Sequence edits to a minibinder against a YlbF family regulator

The starting design is a 66-residue, three-helix minibinder that lies across a helical surface of its target, a YlbF family regulator.

Target sequence: MKKELPIANHSPVLQKTAELCQTILEQPAYLRMRDDIMAFLQNEEARAQYEDLCTLQENLHRKQDEGAVISDEEMEAFEQAEALFLASPQAVPFIEAQQSMHEIESEIMEYVRRTFELGRVPQESDFEGGSCGEGCGCHG

Starting design: RRRRRWSSRHSREEYEEMARAALRLGRWLQAQAEEEGGDSEESEALMAEAEELYDLAERYERKAQQ

Predicted complex (target, then binder):
Amino acid sequence: MKKELPIANHSPVLQKTAELCQTILEQPAYLRMRDDIMAFLQNEEARAQYEDLCTLQENLHRKQDEGAVISDEEMEAFEQAEALFLASPQAVPFIEAQQSMHEIESEIMEYVRRTFELGRVPQESDFEGGSCGEGCGCHG
Amino acid sequence: RRRRRWSSRHSREEYEEMARAALRLGRWLQAQAEEEGGDSEESEALMAEAEELYDLAERYERKAQQ
């Protein structure tokens, strides 16, 4: 491990960033997301189902890269494995928690990016033009 | 209804996400253990749980690199 903090205690920007990070960690929504991810990671069955799904996904991707045809049967098998995984009690909360964490991160980064683009702190109207909204990370 | 989760992601990216999640929670548990004072039974249990998550993170990082 190396120390990657430069002169952070002399940087007002980094000090405010640390305060932002602390605020994120204190949000009730973040705490719920943390609990959901923990429950999933502590469930060996749920993890095994997810790993099997990832294996199927990789096989489909490999066939696409090789120019091979993906059969309807292969696609249906993947969709059935996905449906079974998503039906387990820990799967949907895990997926949603991961997505929500990505969305929070993307929204914060968008505010920072827009600040540099505008030369001022963004307002709500600066985002009303219909962005990728779902945390897709649109970088103009 | 179809959700288009499979078509845009490689298993490498999924394993990297799993590793990142496990590492994040392991570090959180370690921070909780440090707040409990490092010699208590509660602190030791939290650290053991954190180590399990660190091991899991390493396992998924290996899977991501194969």

Binder helices 2 and 3 cover a nonpolar patch around target I37, M38 and L41 and reach R47, Y50 and E51, while helix 1 rests near target Q57. All structures and binding outcomes here are computational predictions, not measurements. Each candidate derives from the best design so far, called the parent sequence. Edited positions belong to the binder, and the residues they touch belong to the target.

(1) The edits are L to E at position 56, which touches target L41 and R47, and Y to H at position 60, which lies against R47 and hydrogen-bonds to E51. They are predicted to render the binder far less potent. No reliable pose emerges, though a carboxylate beside nonpolar L41 is plausibly costly.

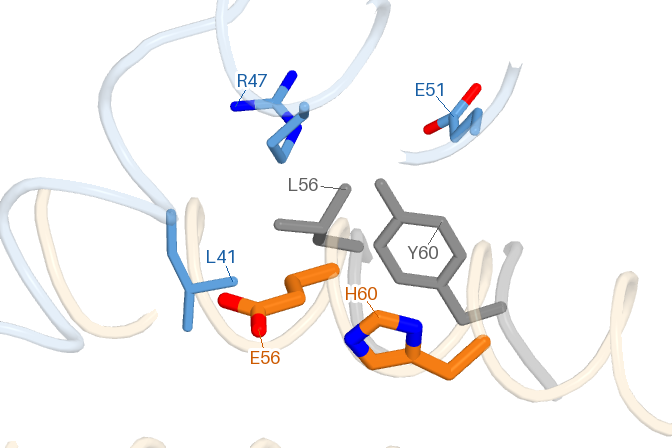
L to E at position 56 and Y to H at position 60, overlaid on the parent pose, with old side chains gray, new ones orange, and target L41, R47 and E51 blue. In every panel, a dashed line is a polar contact in that particular model; the text goes by what most predictions agree on, which may be fewer bonds.

(2) This candidate carries E to D at position 17, L to F at position 25 and K to R at position 63. The old residues respectively hydrogen-bond to target H102, nestle among R34, I37 and M38, and graze E51. Compared with the parent sequence, it shows a predicted loss of affinity. Its placement is uncertain, but phenylalanine may crowd a site that fits leucine.

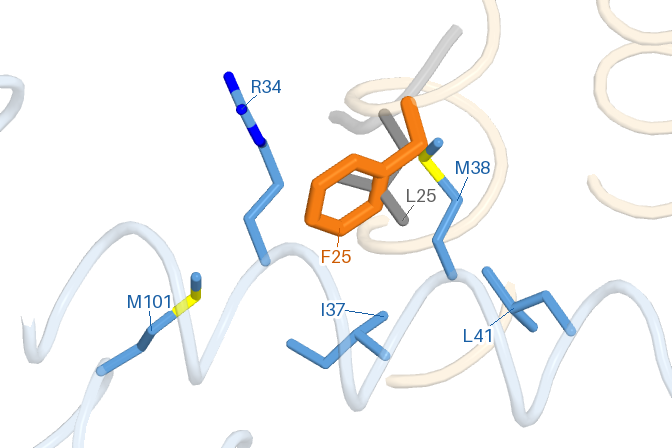
L to F at position 25, with target R34, I37 and M38.

(3) L to P at position 56 and Y to R at position 60 replace residues contacting target L41, R47 and E51. Per the model, this probably lowers affinity. The new contacts are unresolved; proline may distort helix 3, and arginine may repel target R47.

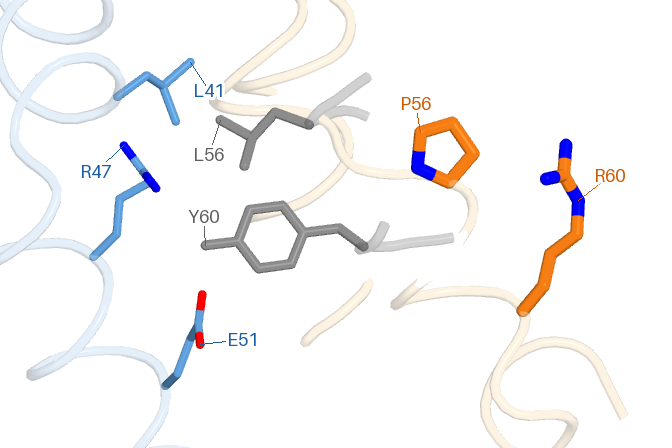
L to P at position 56 and Y to R at position 60, overlaid on the parent pose beside target L41, R47 and E51.

(4) R to I at position 2, which has no stable partner, accompanies E to D at position 17, which hydrogen-bonds to target H102. After these edits, the binder is expected to bind tighter, and it becomes the parent sequence. I2 meets target E82, L86 and I95, plausibly burying nonpolar surface, while the shorter D17 only brushes Q98. Binder R3 also gains a salt bridge to target E79.

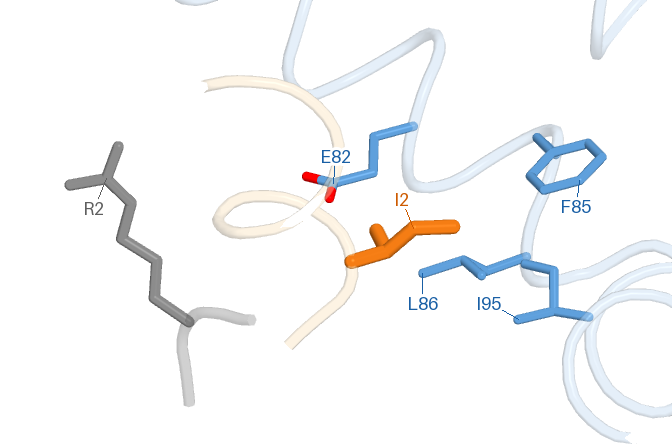
R to I at position 2 near target E82, L86 and I95, with the old binder overlaid on the new pose.

(5) The edits are W to M at position 6, S to R at position 11 and L to F at position 53. W6 contacts target Y50, L53, C54, Q57 and H61; S11 contacts C54 and E58; binder L53 contacts M38 and L41. Together the edits render the binder more potent in the model, and all are carried forward. M6 retains part of tryptophan's footprint, R11 adds a hydrogen bond to target T55, and F53 extends to Q42. Longer reach at 11 and 53 may help, though no edit is isolated.

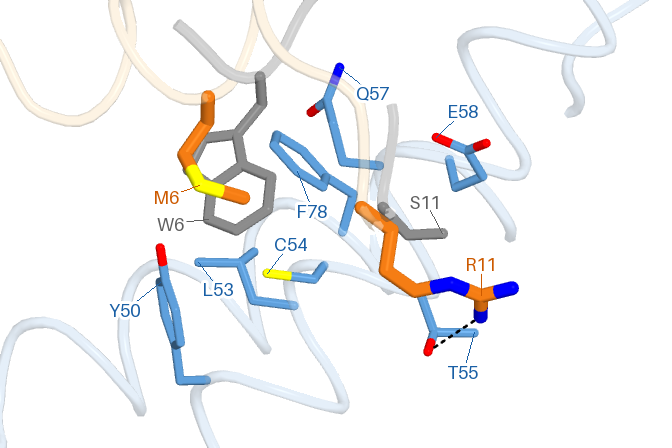
W to M at position 6 and S to R at position 11, with target C54, T55, Q57 and E58.

(6) R to L at position 3 replaces a salt-bridge partner of target E82, and S to A at position 7 alters a residue grazing Q57 and H61. Relative to the parent sequence, computed affinity is essentially unchanged, and neither edit is kept. L3 rests against E82 and the A7 backbone hydrogen-bonds to H61, perhaps offsetting the lost charge pair.

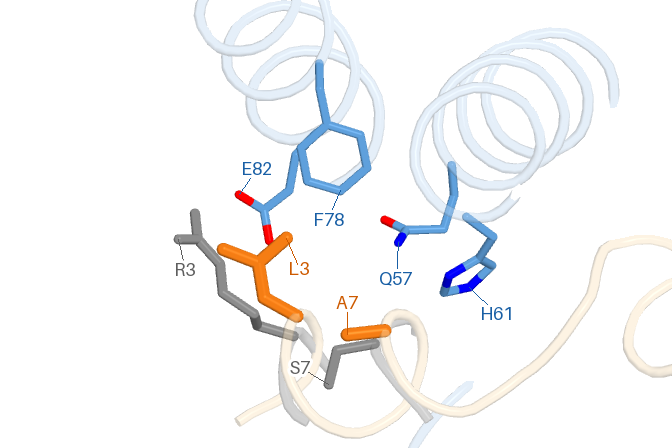
R to L at position 3 and S to A at position 7, with target Q57, H61 and E82.

(7) R to M at position 3, F to M at position 53 and Y to S at position 60 alter the partners of target E82, of M38, L41 and Q42, and of R47 and E51. According to the model, affinity probably falls sharply. No dependable pose results, but serine is presumably too short to reproduce tyrosine's hydrogen bonds and packing.

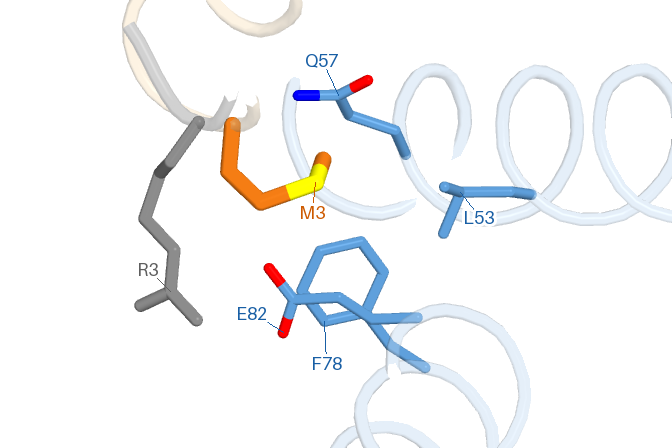
R to M at position 3, with target F78 and E82.

(8) I to E at position 2 and R to F at position 5 replace two residues touching target I95, the first also touching L86. The binder is predicted to bind about as before, and the parent sequence stays. E2 finds no lasting partner and F5 only skims target F78, suggesting that these N-terminal contacts are dispensable.

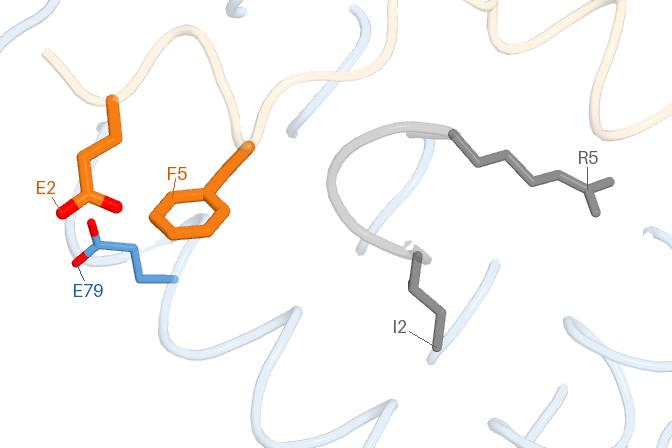
I to E at position 2 and R to F at position 5, with target E79 and the old binder overlaid on the new pose.

(9) The edits are M to S at position 6, M to Q at position 18 and A to G at position 21. M6 lies against target L53, C54 and Q57, M18 against R47 and Y50, and A21 grazes I37, L41 and Q98. The set renders the binder much less potent in the prediction. The model cannot place it reliably; lost nonpolar surface and a helix-loosening glycine are plausible causes.

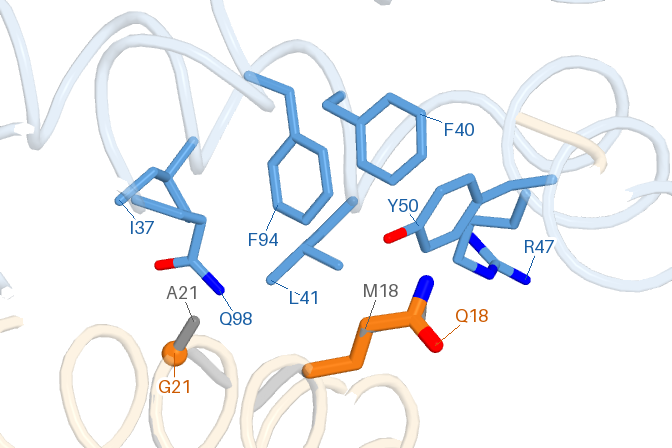
M to Q at position 18 and A to G at position 21, overlaid on the parent pose beside target I37, R47 and Y50.

(10) This candidate combines I to R at position 2, L to F at position 56 and R to K at position 59. I2 touches target L86 and I95, L56 touches L41 and R47, and R59 sits near the like-charged R47. Against the parent sequence, it loses predicted affinity. R2 disengages, F56 keeps leucine's partners, and K59 gains a salt bridge to E51, so the contacts offer no clear explanation.

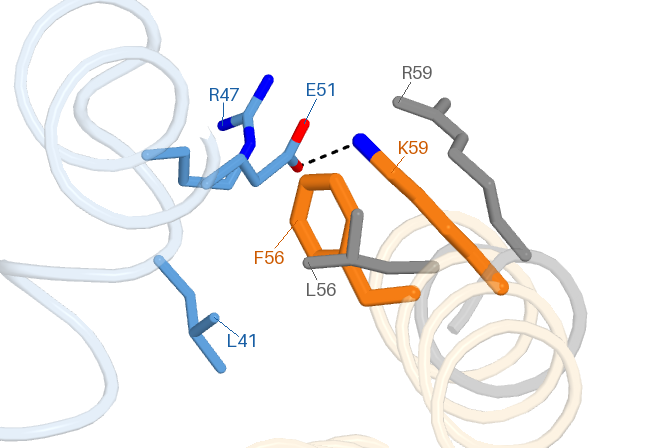
L to F at position 56 and R to K at position 59, with target L41, R47 and E51.

(11) R to M at position 9, which grazes target H61, joins R to F at position 11, which engages C54, T55 and E58. Per the model, the pair probably lowers affinity greatly. The binder shifts, with M9 reaching target Y50, L53 and Q57 and F11 touching only E58. Losing the hydrogen bonds at position 11 may unseat helix 2.

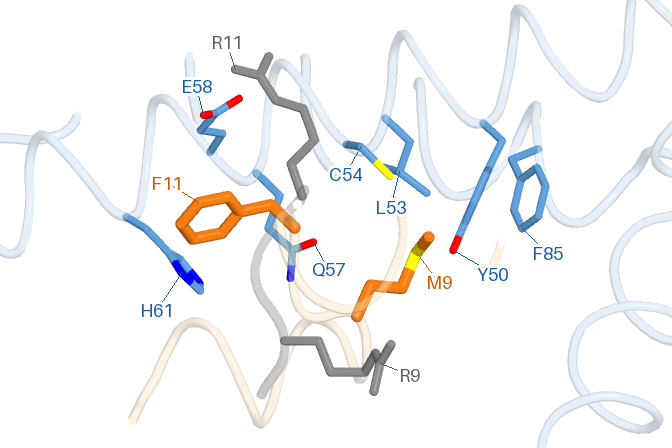
R to M at position 9 and R to F at position 11, with target Y50, Q57 and E58.

(12) The edits are S to A at position 7, E to N at position 14 and A to L at position 21. S7 and A21 make only glancing contact, while E14 touches target C54 and hydrogen-bonds to Y50. Afterward, the modelled binder likely binds tighter, and it becomes the parent sequence. The A7 backbone hydrogen-bonds to H61, N14 keeps both neighbors without the hydrogen bond, and L21 reaches I37, F94 and Q98. Leucine may fill space that alanine leaves empty, although its contribution is not isolated.

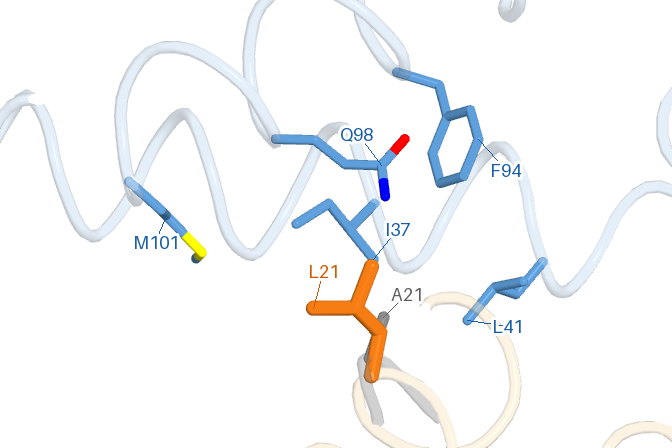
A to L at position 21, with target I37, F94 and Q98.

(13) This candidate carries R to L at position 3, R to Y at position 5 and W to Y at position 28. R3 pairs with target E82, R5 brushes I95 and Q99, and W28 covers R34 and M38. The edits are predicted to render the binder less potent. L3 loses the salt bridge, Y5 remains peripheral, and Y28 hydrogen-bonds to R34 but leaves M38, which may be the costly change.

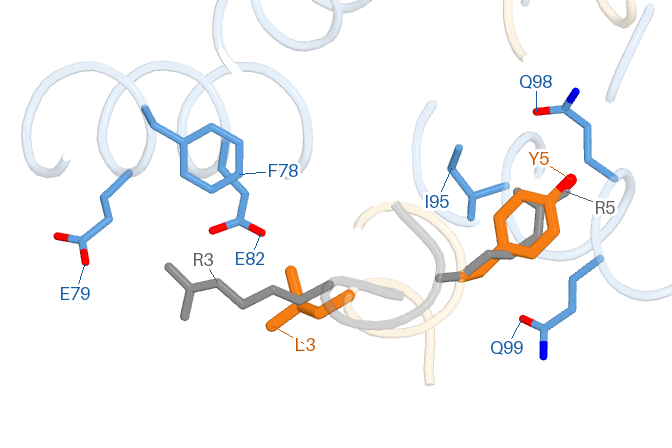
R to L at position 3 and R to Y at position 5, with target E82, I95 and Q98.

(14) R to Q at position 5 and R to P at position 9 alter marginal contacts, while R to L21's replacement, L to R at position 21, alters the partner of target I37, F94 and Q98. Compared with the parent sequence, which is retained, predicted affinity hardly changes. R21 keeps only I37, but Q5 hydrogen-bonds to E82 and P9 meets H61, possibly compensating.

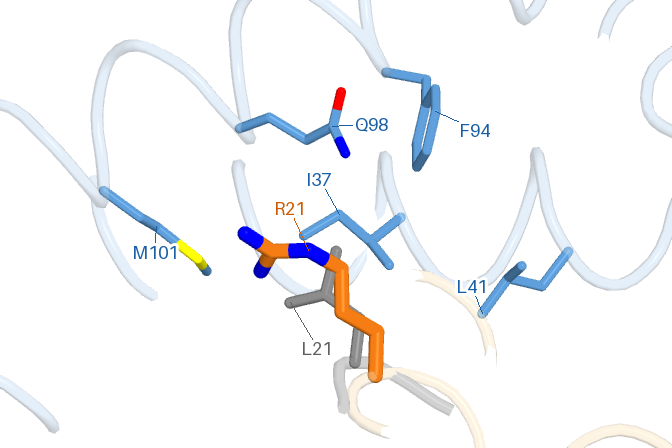
L to R at position 21, with target I37, F94 and Q98.

(15) M to W at position 18, which touches target R47 and Y50, accompanies Y to D at position 60, which hydrogen-bonds to R47 and E51. In the model, this probably lowers affinity severely. The pose is undetermined; tryptophan may be too bulky, and aspartate may repel E51.

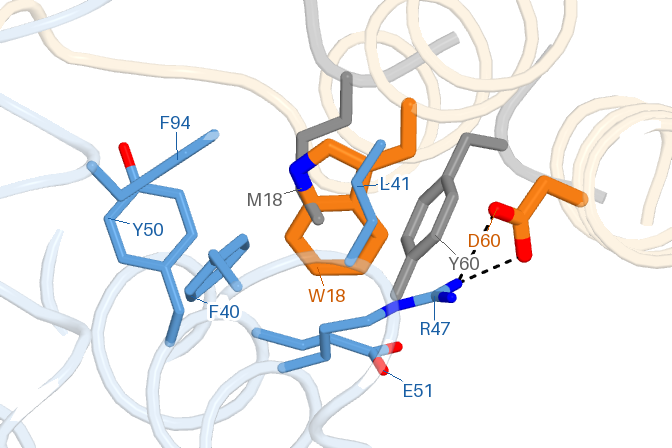
M to W at position 18 and Y to D at position 60, with target R47, Y50 and E51.

(16) The edits are R to Y at position 3, R to Y at position 11 and L to K at position 21. R3 engages target E82; R11 engages C54, T55 and E58; L21 engages I37, F94 and Q98. The binder is then expected to bind far more loosely. It shifts, Y3 moving toward target M75 and Y11 toward F78 and F85, while K21 loses F94. This again suggests that R11 helps set the pose.

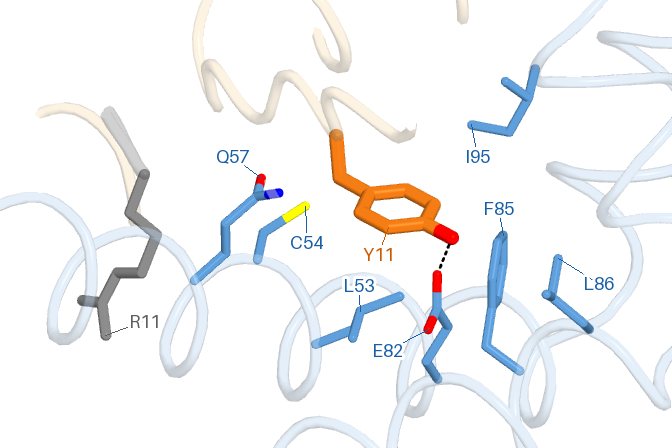
R to Y at position 11 near target Q57, E82 and F85, with the old binder overlaid on the new pose.

(17) I to H at position 2, R to Y at position 3 and L to F at position 56 alter the partners of target V92 and I95, of E82, and of L41 and R47. They render the binder less potent in the model. H2 loses V92, Y3 loses the salt bridge, and F56 keeps its neighbors. Binder M18 and L21 lose target R47 and F94, respectively, so the larger ring may hold the surfaces apart.

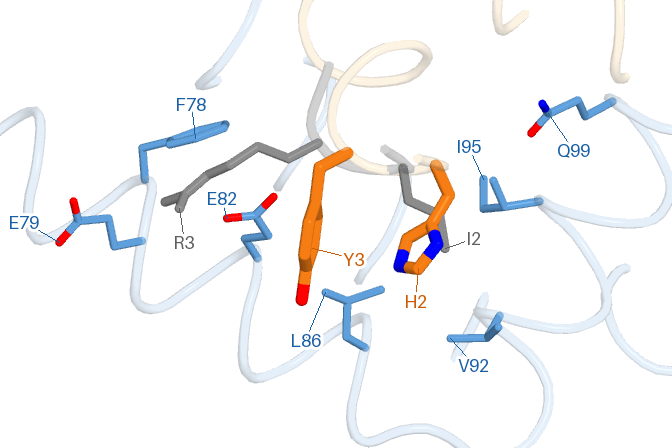
I to H at position 2 and R to Y at position 3, with target E82, V92 and I95.

(18) The edits are R to P at position 3, N to L at position 14 and Y to R at position 15. R3 pairs with target E82, N14 touches Y50 and C54, and Y15 touches E51 and C54. Compared with the parent sequence, the candidate shows a large loss of computed affinity. P3 disengages, L14 adds E51, and R15 forms a salt bridge with E51 but leaves C54. Lost aromatic packing or a disturbed helix 1 may be responsible.

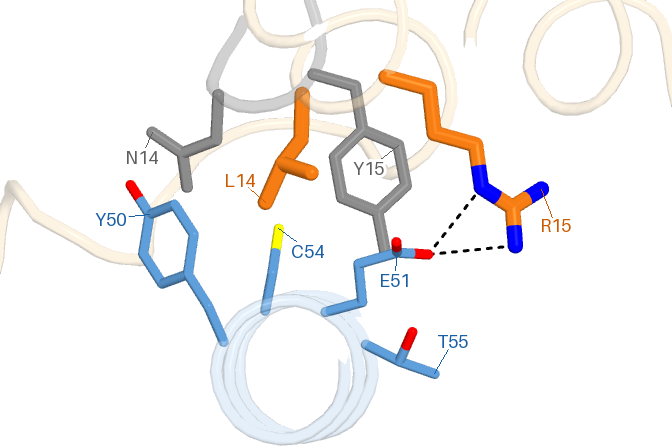
N to L at position 14 and Y to R at position 15, with target Y50, E51 and C54.

The best design is candidate 12, which also inherits the edits of candidates 4 and 5. Its interface is confidently modelled, and it is predicted to bind far better than the starting design.

Final design: RIRRRMASRHRRENYEDMARLALRLGRWLQAQAEEEGGDSEESEALMAEAEEFYDLAERYERKAQQ

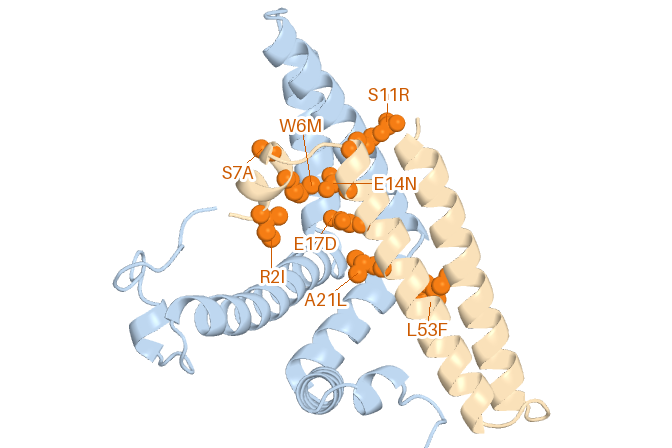
The final complex, with the target pale blue, the binder pale orange and side chains that differ from the start as orange spheres.

The predictions favor nonpolar and aromatic side chains over target I37, M38, L41 and F94, supplied by binder L21, L25, W28, F53 and L56. Along target R47 to E58, they favor a flexible methionine at 18, tyrosines at 15 and 60, and a long hydrogen-bond donor, arginine, at 11. Helix 1 appears more tolerant of change. Because edits always come in groups, these preferences remain inferences. The predictions disfavor candidates that replace Y60 or M18, put an aromatic ring at 11, 25 or 56, or place a carboxylate or proline at 56.